The target is the ancillary SecYEG translocon subunit from Succinivibrionaceae.

Target sequence: MDVLTDDHEREEAVKKWWHEYWKPLTLGVVIALAGLLGWRQYQNYQLEAHQEQAYAVFQIQLQLQQHGAAALPQAEEYMQQNEDVFGSVLALDAAAVQIANRDYEGAAKSIDFVKKNGGELLMPSAVLTEARLLNQSGKPADALKVLDSLSNKAYAAEAYEVRGDIELSQGNREAARDAYDKAIKELQGRDMPVSPILLMKFDDVIAAGDSPAYILSLPEDAQEALKAQQQ

Starting binder sequence: MSEEILAFLKFAAIYRARAALQRLSDALEELIEKGDLSPEERRRAEEAFYAESARIRRMLREFLDAIDRDDREEIDFLAHRFGLTGF

Predicted starting complex, target first:
């Protein structure tokens, strides 16, 4: 009696379990798989859209690099349609081209576009570009003031180089040398290569008895050994 | 930093690294064709090419890793070095 009742109760519990849990479990698995598949498709769509956006910006940057001012209309058309960080990347490149071509009004508008639309990512580059604009348009004191407002450590080496360029344009060779030396040392402190152009700028402003740029590009221990030899 | 901006930085860095590697490859090919190099000079040029190629790929990997971690300070530094915030 009890054994038959217990076996029947176990069989009915198993059947109840199949009906109560099998359909919800199967449906739950199907929903989870559909959600995972939908999430993967959404991620793939997002990835492709981001690729196309980055490629479009890269192509216009390449045109500006190859053709200079002739490519400005293409950059400006993109900026009109993209008042965001992506348009601001092009506005930085446009500003550099405009400064190189002495279009200071155009450069000021491009820099303003970056300040409005570029966010925290691009603000340091906008400040550096503004400093170059101010210096080349005859306002070096304002250029140095703008540089002093820049606190982003990722841009310290470039800020020192820009400062050196401004000081040199004013004939302040000692201040320019000090700025370029700091730029070189900042890159060395991060174990980053120092550009040949920065080394050339420093060599143009060294004084008698100063270490030339090729010495400063050496590891710290090699620099100390060579300095000891010169004494 | 928004996912959209991070994705842009990732693909922009990849495109710039590919362009740099292509320019390096083209420069080596021109040197070999027009340089009248001795076998030793050719070997040294090829070794310099592979070393610089490895450096570019290592920098790209470091940047992509910084983006995946959302390491803002490293992203700012490397984005500038990749020319993503100006040329």
């Amino acid at each position: 009696m009890d054994v038959l009742t217990d076996d029947h109760e176990r069989e009915e519990a198993v059947k109840k379990w199949w009906h109560e849990y099998w359909k919800p479990l199967t449906l739950g698995v199907v929903i989870a798989l559909a959600g995972l598949l939908g999430w993967r498709q959404y991620q793939n769509y997002q990835l492709e859209a981001h690729q196309e956006q980055a490629y479009a910006v890269f192509q216009i940057q390449l045109q500006l690099q190859q053709h200079g001012a002739a490519a400005l209309p293409q950059a400006e058309e993109y900026m009109q349609q993209n008042e965001d960080v992506f348009g601001s990347v092009l506005a930085l490149d446009a500003a550099a081209v405009q400064i190189a071509n002495r279009d200071y009004e155009g450069a000021a508008k491009s820099i303003d576009f970056v300040k409005k639309n570029g966010g925290e990512l691009l603000m340091p580059s906008a400040v550096l570009t503004e400093a170059r604009l101010l210096n080349q348009s005859g306002k070096p004191a304002d250029a140095l003031k703008v540089l002093d407002s820049l606190s982003n450590k990722a841009y310290a080496a470039e800020a020192y180089e820009v400062r050196g360029d401004i000081e040199l344009s004013q004939g302040n060779r000692e201040a320019a040398r000090d700025a370029y030396d700091k730029a070189i040392k900042e890159l060395q402190g991060r174990d980053m290569p120092v550009s040949p152009i920065l080394l050339m700028k420093f060599d143009d402003v060294i004084a008698a008895g100063d270490s030339p740029a090729y010495i400063l590009s050496l590891p710290e221990d090699a620099q100390e050994a060579l300095k000891a030899q010169q004494q | 930093m928004s996912e959209e901006i991070l994705a842009f930085l990732k693909f922009a860095a990849i495109y710039r690294a590919r362009a740099a590697l292509q320019r390096l490859s083209d420069a080596l090919e021109e040197l070999i064709e027009k340089g009248d190099l001795s076998p030793e000079e050719r070997r040294r040029a090829e070794e310099a090419f592979y070393a610089e190629s490895a450096r570019i790929r290592r920098m790209l990997r470091e940047f992509l890793d910084a983006i995946d971690r959302d390491d803002r300070e490293e992203i700012d530094f490397l984005a500038h070095r990749f020319g993503l915030t100006g040329f």

All structures and binding changes described here are computed predictions, not laboratory measurements.

The first trial makes F8L in the starting design, our initial template. F8, in the binder's first helix, packs against target residues A54, V57, F86 and V89. In a word, the prediction for F8L is "worse". The variant has no reliably modelled pose, so its contacts cannot be read, but leucine may be too small to fill this hydrophobic site. The template keeps F8.

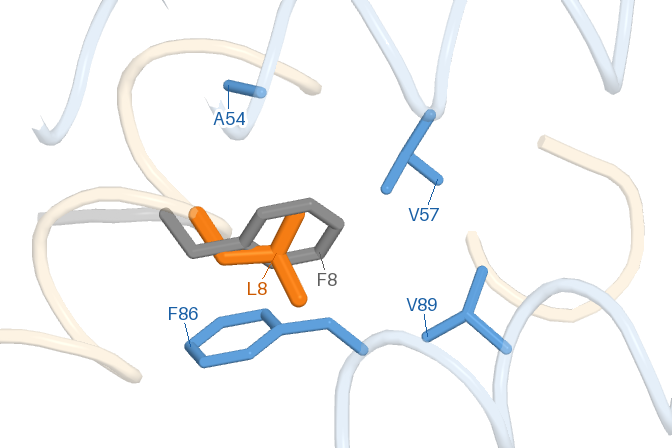
F8L, with the variant laid onto the earlier pose near target A54, V57, F86 and V89; in close-ups the old side chain is gray, the new one orange and the target's residues blue. Only one of the repeated predictions is pictured each time, with dashes for its possible hydrogen bonds; the text follows the consensus of the predictions, so the two can differ.

Trial 2 is L84I, in the binder's C-terminal loop, where the leucine only grazes target V89. Built from the template, this variant is predicted to be by far the stronger binder. I84 itself only brushes target Q61 and V89. Elsewhere, binder F77 gains target L187 and binder F87 gains target T129, while binder R81 loses its packing on target M192. Isoleucine branches close to the backbone, so it may favor a loop shape that seats its neighbors better. L84I enters the template.

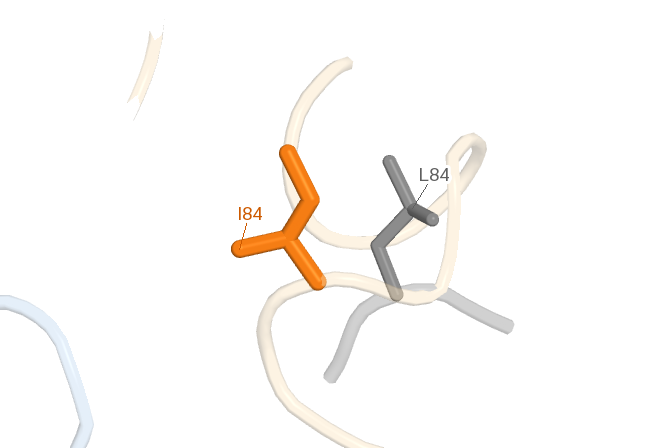
L84I, with no target residue near enough to be drawn.

Trial 3 combines Y15F+R18E+R81K. In the first helix, Y15 hydrogen-bonds to target Q51 and packs on A54, Y55 and F58, while R18 has no lasting target contact. R81, in the third helix, lightly touches target E158, L187, M192 and P193. The combination is a large predicted loss for binding. The pose moves, F15 keeps only target F58, E18 finds no partner, and K81 packs on target M192. Binder F8 slips off target A54 and V57, and binder E4 comes near the like charge of target D84. Both could be costly, but we cannot tell which change is responsible. None is kept.

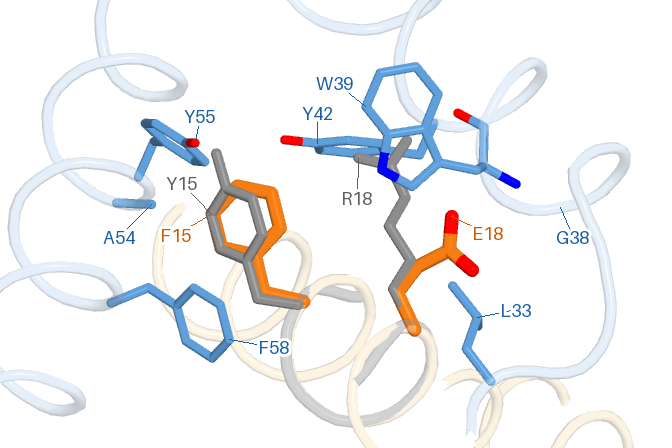
Y15F and R18E, with the old binder laid onto the new pose, beside target L33, G38, W39, Y42, A54, Y55 and F58.

Trial 4 is A19Y, at a first-helix alanine that just reaches target F58. A19Y probably leaves the binder holding the target more tightly, the prediction says. Y19 packs on target F58 and L62, although binder Y15 loses its hydrogen bond to target Q51 and binder F87 leaves target T129. The ring likely covers hydrophobic surface that a methyl group leaves exposed. The template takes A19Y.

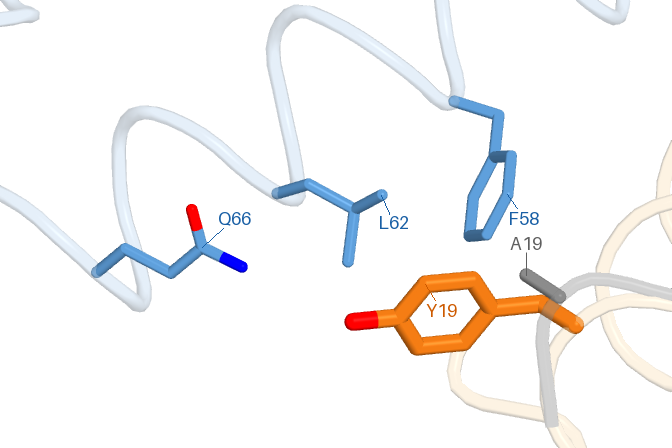
A19Y with target F58, L62 and Q66.

Trial 5, A12M, changes an alanine in the same helix that makes only glancing contact with target A54. Summed up in a word, the computed result is "better". M12 packs on target A54, V57 and F58, suggesting that its flexible, nonpolar chain fills a gap. As the pose adjusts, binder Y15 hydrogen-bonds to the backbone of target Q51 and binder Y19 to target Q66, while binder T85 loses target L121. A12M is carried forward.

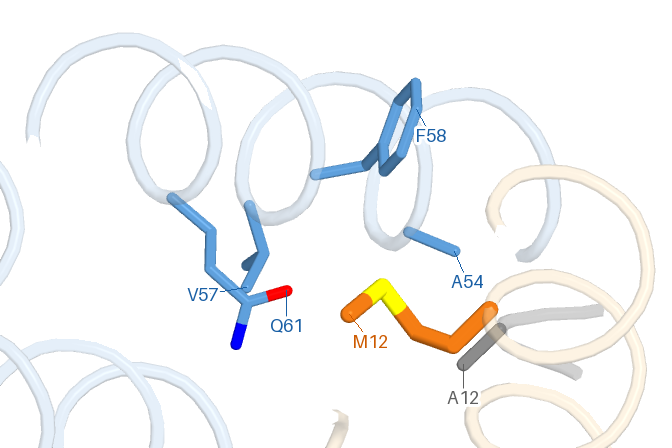
A12M with target A54, V57, F58 and Q61.

Trial 6 is F11Y+Y15F+F87G. Binder F11 lies against target L47, H50 and Q51. Binder Y15 hydrogen-bonds to target Q51 and packs on A54, Y55 and F58, and the binder's last residue, F87, rests on target Q65 and D93. This variant is modelled as neither stronger nor weaker than the template. The pose shifts, Y11 and F15 preserve the packing, the hydrogen bonds from position 15 vanish, and G87 has no stable contact. The changes could each be harmless, or they could cancel. The template stands.

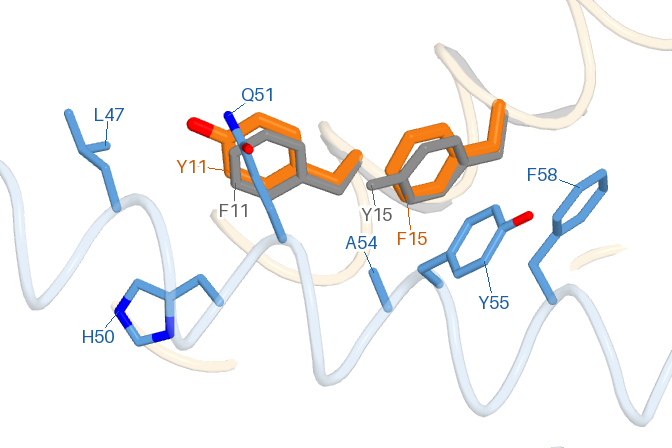
Y15F and F11Y with target L47, H50, Q51, A54, Y55 and F58.

Trial 7 takes Y15F alone, removing the hydroxyl from a binder residue that hydrogen-bonds to target Q51. Y15F is predicted to be binding-neutral. In a shifted pose, F15 still packs on target A54, Y55 and F58, so the ring seems to matter more than the hydrogen bonds. This also makes Y15F a doubtful sole cause of the loss in trial 3, though the template differed then. Y15 stays for now.

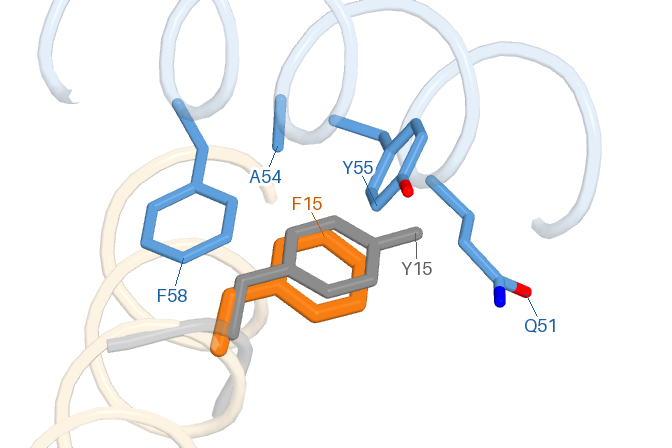
Y15F with target Q51, A54, Y55 and F58.

Trial 8 isolates F11Y, adding a hydroxyl to the binder ring that sits against target L47, H50 and Q51. The binder is expected to hold the target about as tightly as before. Y11 touches the same residues and gains no hydrogen bond, so this partly polar patch apparently accepts either ring. The template is unchanged.

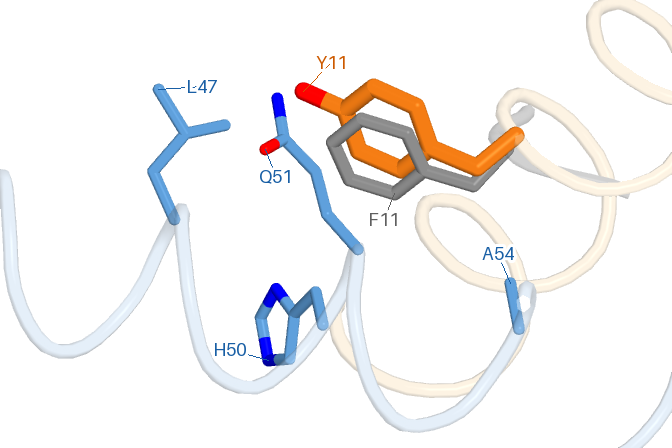
F11Y with target L47, H50, Q51 and A54.

Trial 9 isolates F87G, stripping away the binder side chain that contacts target Q65 and D93. One word covers the prediction: "neutral". The pose shifts, and G87 merely skims target D93. A terminal ring lying on polar residues probably contributes little. The template retains F87.

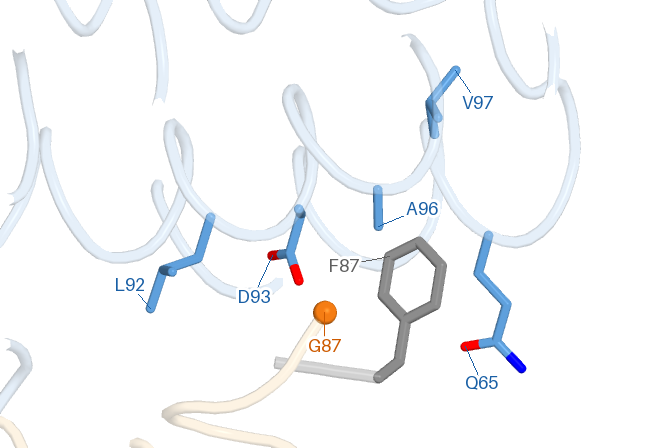
F87G with target Q65, L92, D93, A96 and V97.

Trial 10 is F11Y+Y15F+H80L. Binder F11 and Y15 begin with the contacts described in trial 6, and H80, in the third helix, packs on target Y155 and E158 and hydrogen-bonds to E158. Set against the template, the variant is the stronger predicted binder. In the new pose, Y11 and F15 keep their packing, F15 adds packing on target Q51, and L80 rests on target Y155. Binder R81 now forms a salt bridge with target E158 and packs on M192. Binder F87 trades target D93 for L128, and binder T85 loses its hydrogen bond to target Y155.

Removing the histidine may free target E158 to pair with the arginine. The two ring changes are neutral individually, but H80L is never tried alone, so the gain belongs to the combination. All three enter the template.

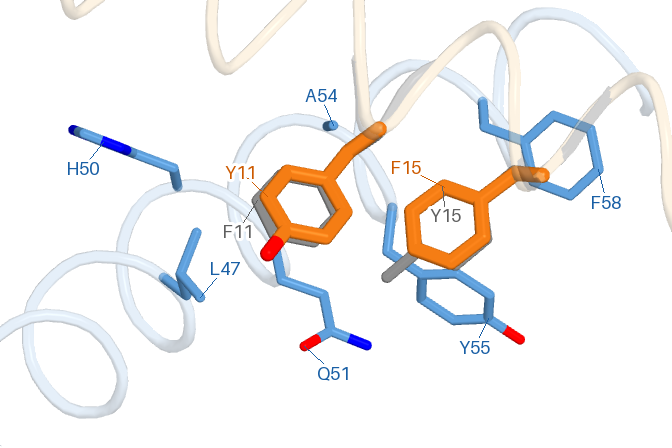
Y15F and F11Y in trial 10, with target L47, H50, Q51, A54, Y55 and F58.

Trial 11, A48R, alters a residue in the binder's second helix that has no regular target contact. A48R is computed to be neutral for binding. R48 finds no steady partner either, which likely explains the result. It is not adopted.

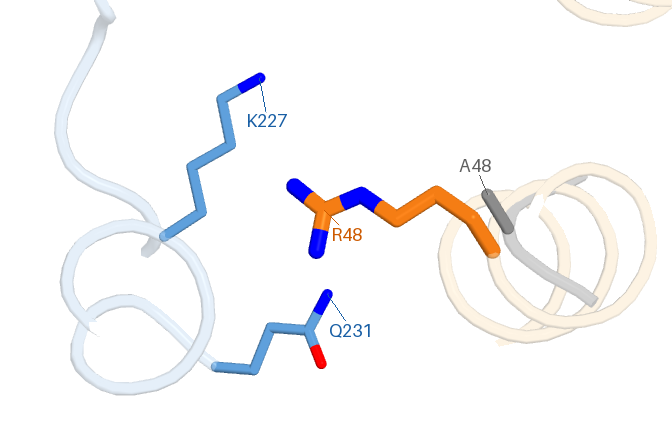
A48R with target K227 and Q231.

Trial 12 is A7Q+R72Q+F87G. Binder A7 packs on target H50, and R72, in the third helix, grazes target E120 and L121. Binder F87 now lies against target L128, R132, E158 and V162. The modelled variant probably binds just about as tightly. Q7 keeps target H50, Q72 brushes L121, and G87 lightly touches L92, D93 and A96. Again the terminal ring looks dispensable, although the other changes could mask a cost. We keep the template.

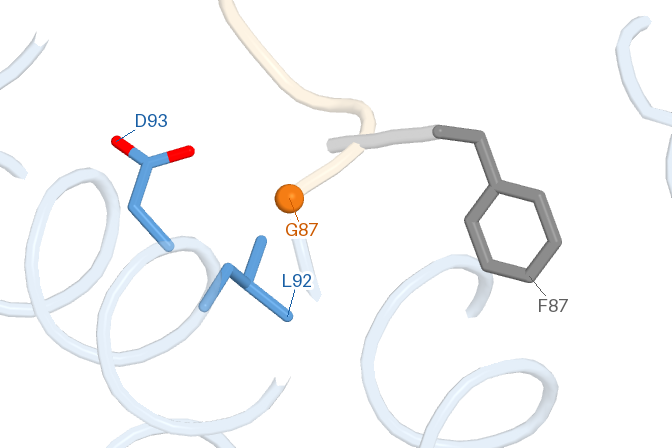
F87G, with the old binder laid onto the new pose, near target L92 and D93.

Trial 13 is L78Y, at a third-helix leucine in faint contact with target M192. The one-word prediction is "neutral". Y78 does pack on target M192, and the shifted pose lets binder R72 hydrogen-bond to the backbone of target E120. However, binder E73 loses its salt bridge to target R190, and binder F77 loses target L187. Gains and losses plausibly balance, and L78 remains.

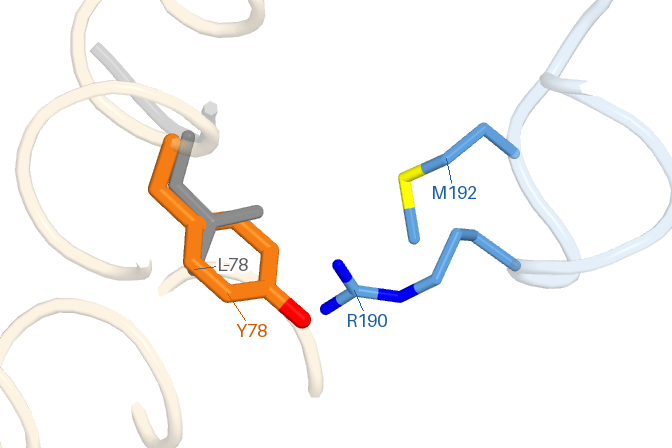
L78Y with target R190 and M192.

Trial 14 makes F8Y in the binder, at the ring packed among target A54, V57, F86 and V89. Compared with the template, this variant is predicted to be much the weaker binder. Y8 touches the same residues, but the pose moves. Binder F77 loses target L187 and the backbone of binder I84 loses its hydrogen bond to target Q61, while binder T85 regains one to target Y155. Burying a hydroxyl without a partner is a likely cost. Together with F8L, this suggests a site that needs both a full ring and a nonpolar tip. F8 stays.

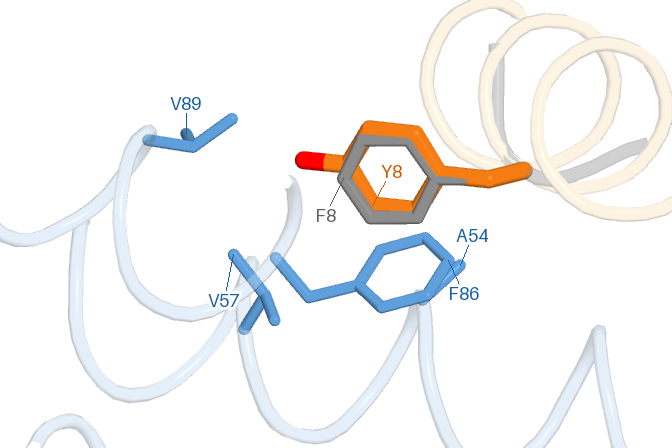
F8Y, with the old binder laid onto the new pose, among target A54, V57, F86 and V89.

Trial 15 combines A20M+A48R+R81K. Binder A20, in the first helix, and A48 make no sustained target contact, while binder R81 pairs with target E158 and packs on M192. The set is neither a gain nor a loss for predicted binding. M20 and R48 remain uninvolved, and K81 keeps both of the arginine's interactions, so either positive side chain seems to serve in this template. Binder Y19 loses its hydrogen bond to target Q66, and binder F77 loses target L187, without evident penalty. The template is retained.

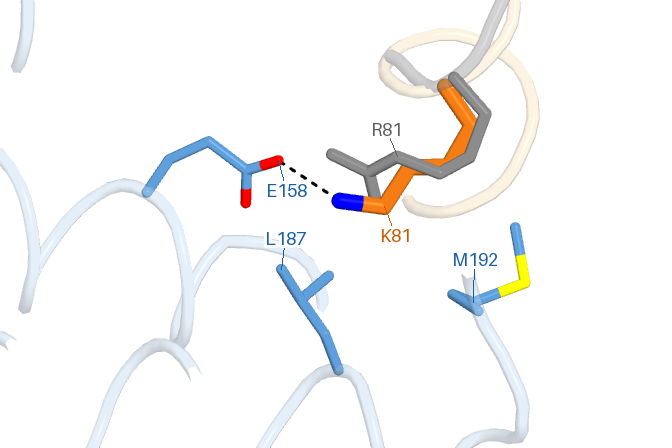
R81K with target E158, L187 and M192.

Trial 16 is A13G, at a first-helix position with no consistent target contact. The prediction is that A13G leaves binding about as tight. G13 makes no contact either, and the hydrogen bond from binder Y19 to target Q66 again disappears, suggesting that it matters little. Glycine tends to destabilize helices, but no cost shows here. The change is not kept.

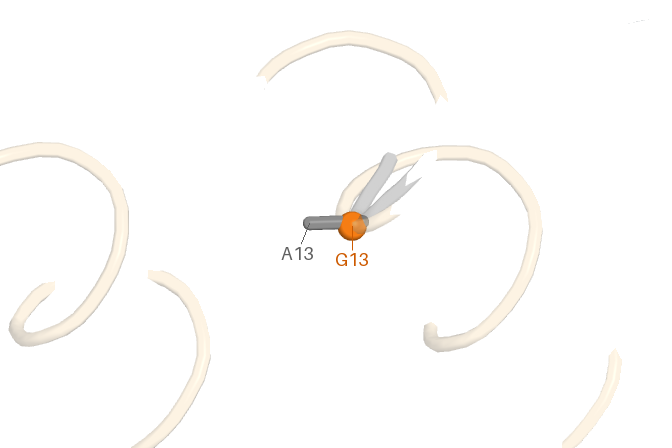
A13G, with no target residue within drawing range.

The best design is therefore the template from trial 10, carrying F11Y+M12's parent change A12M+Y15F+A19Y+H80L+L84I. It has a confidently modelled interface and is predicted to bind far better than the starting design.

Final binder sequence: MSEEILAFLKYMAIFRARYALQRLSDALEELIEKGDLSPEERRRAEEAFYAESARIRRMLREFLDAIDRDDREEIDFLALRFGITGF

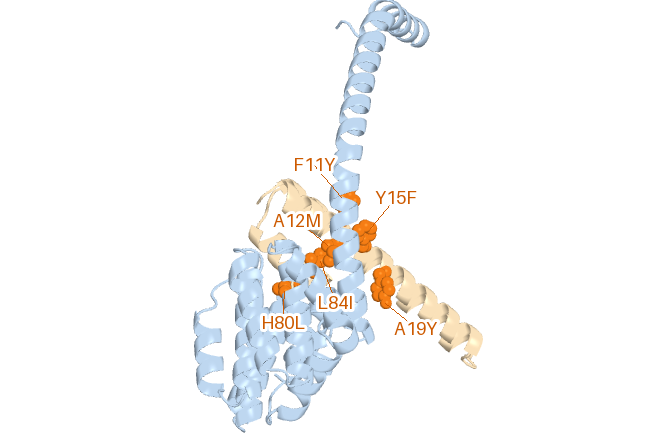
The final complex, with the target pale blue, the binder pale orange and the side chains that differ from the start as orange spheres.

The predictions favor a binder whose first helix covers the target's hydrophobic surface around A54, V57, F58, L62, F86 and V89. On the binder, that means phenylalanine at 8, a longer nonpolar side chain such as methionine at 12, and a large ring such as tyrosine at 19. Binder positions 11 and 15 accept either phenylalanine or tyrosine.

In the binder's third helix, the favored arrangement has F77 against target A154, L187, R190 and M192, leucine at 80 against target Y155, and a positive charge at 81 beside target E158, though their separate contributions are untested. The loop does best with isoleucine at 84, probably for its shape, while the ring at 87 appears optional.

The predictions argue against leucine or tyrosine at binder position 8, and against Y15F+R18E+R81K as a set. They also show no reward for changing side chains that never engage the target, or for adding a contact while others are lost in exchange.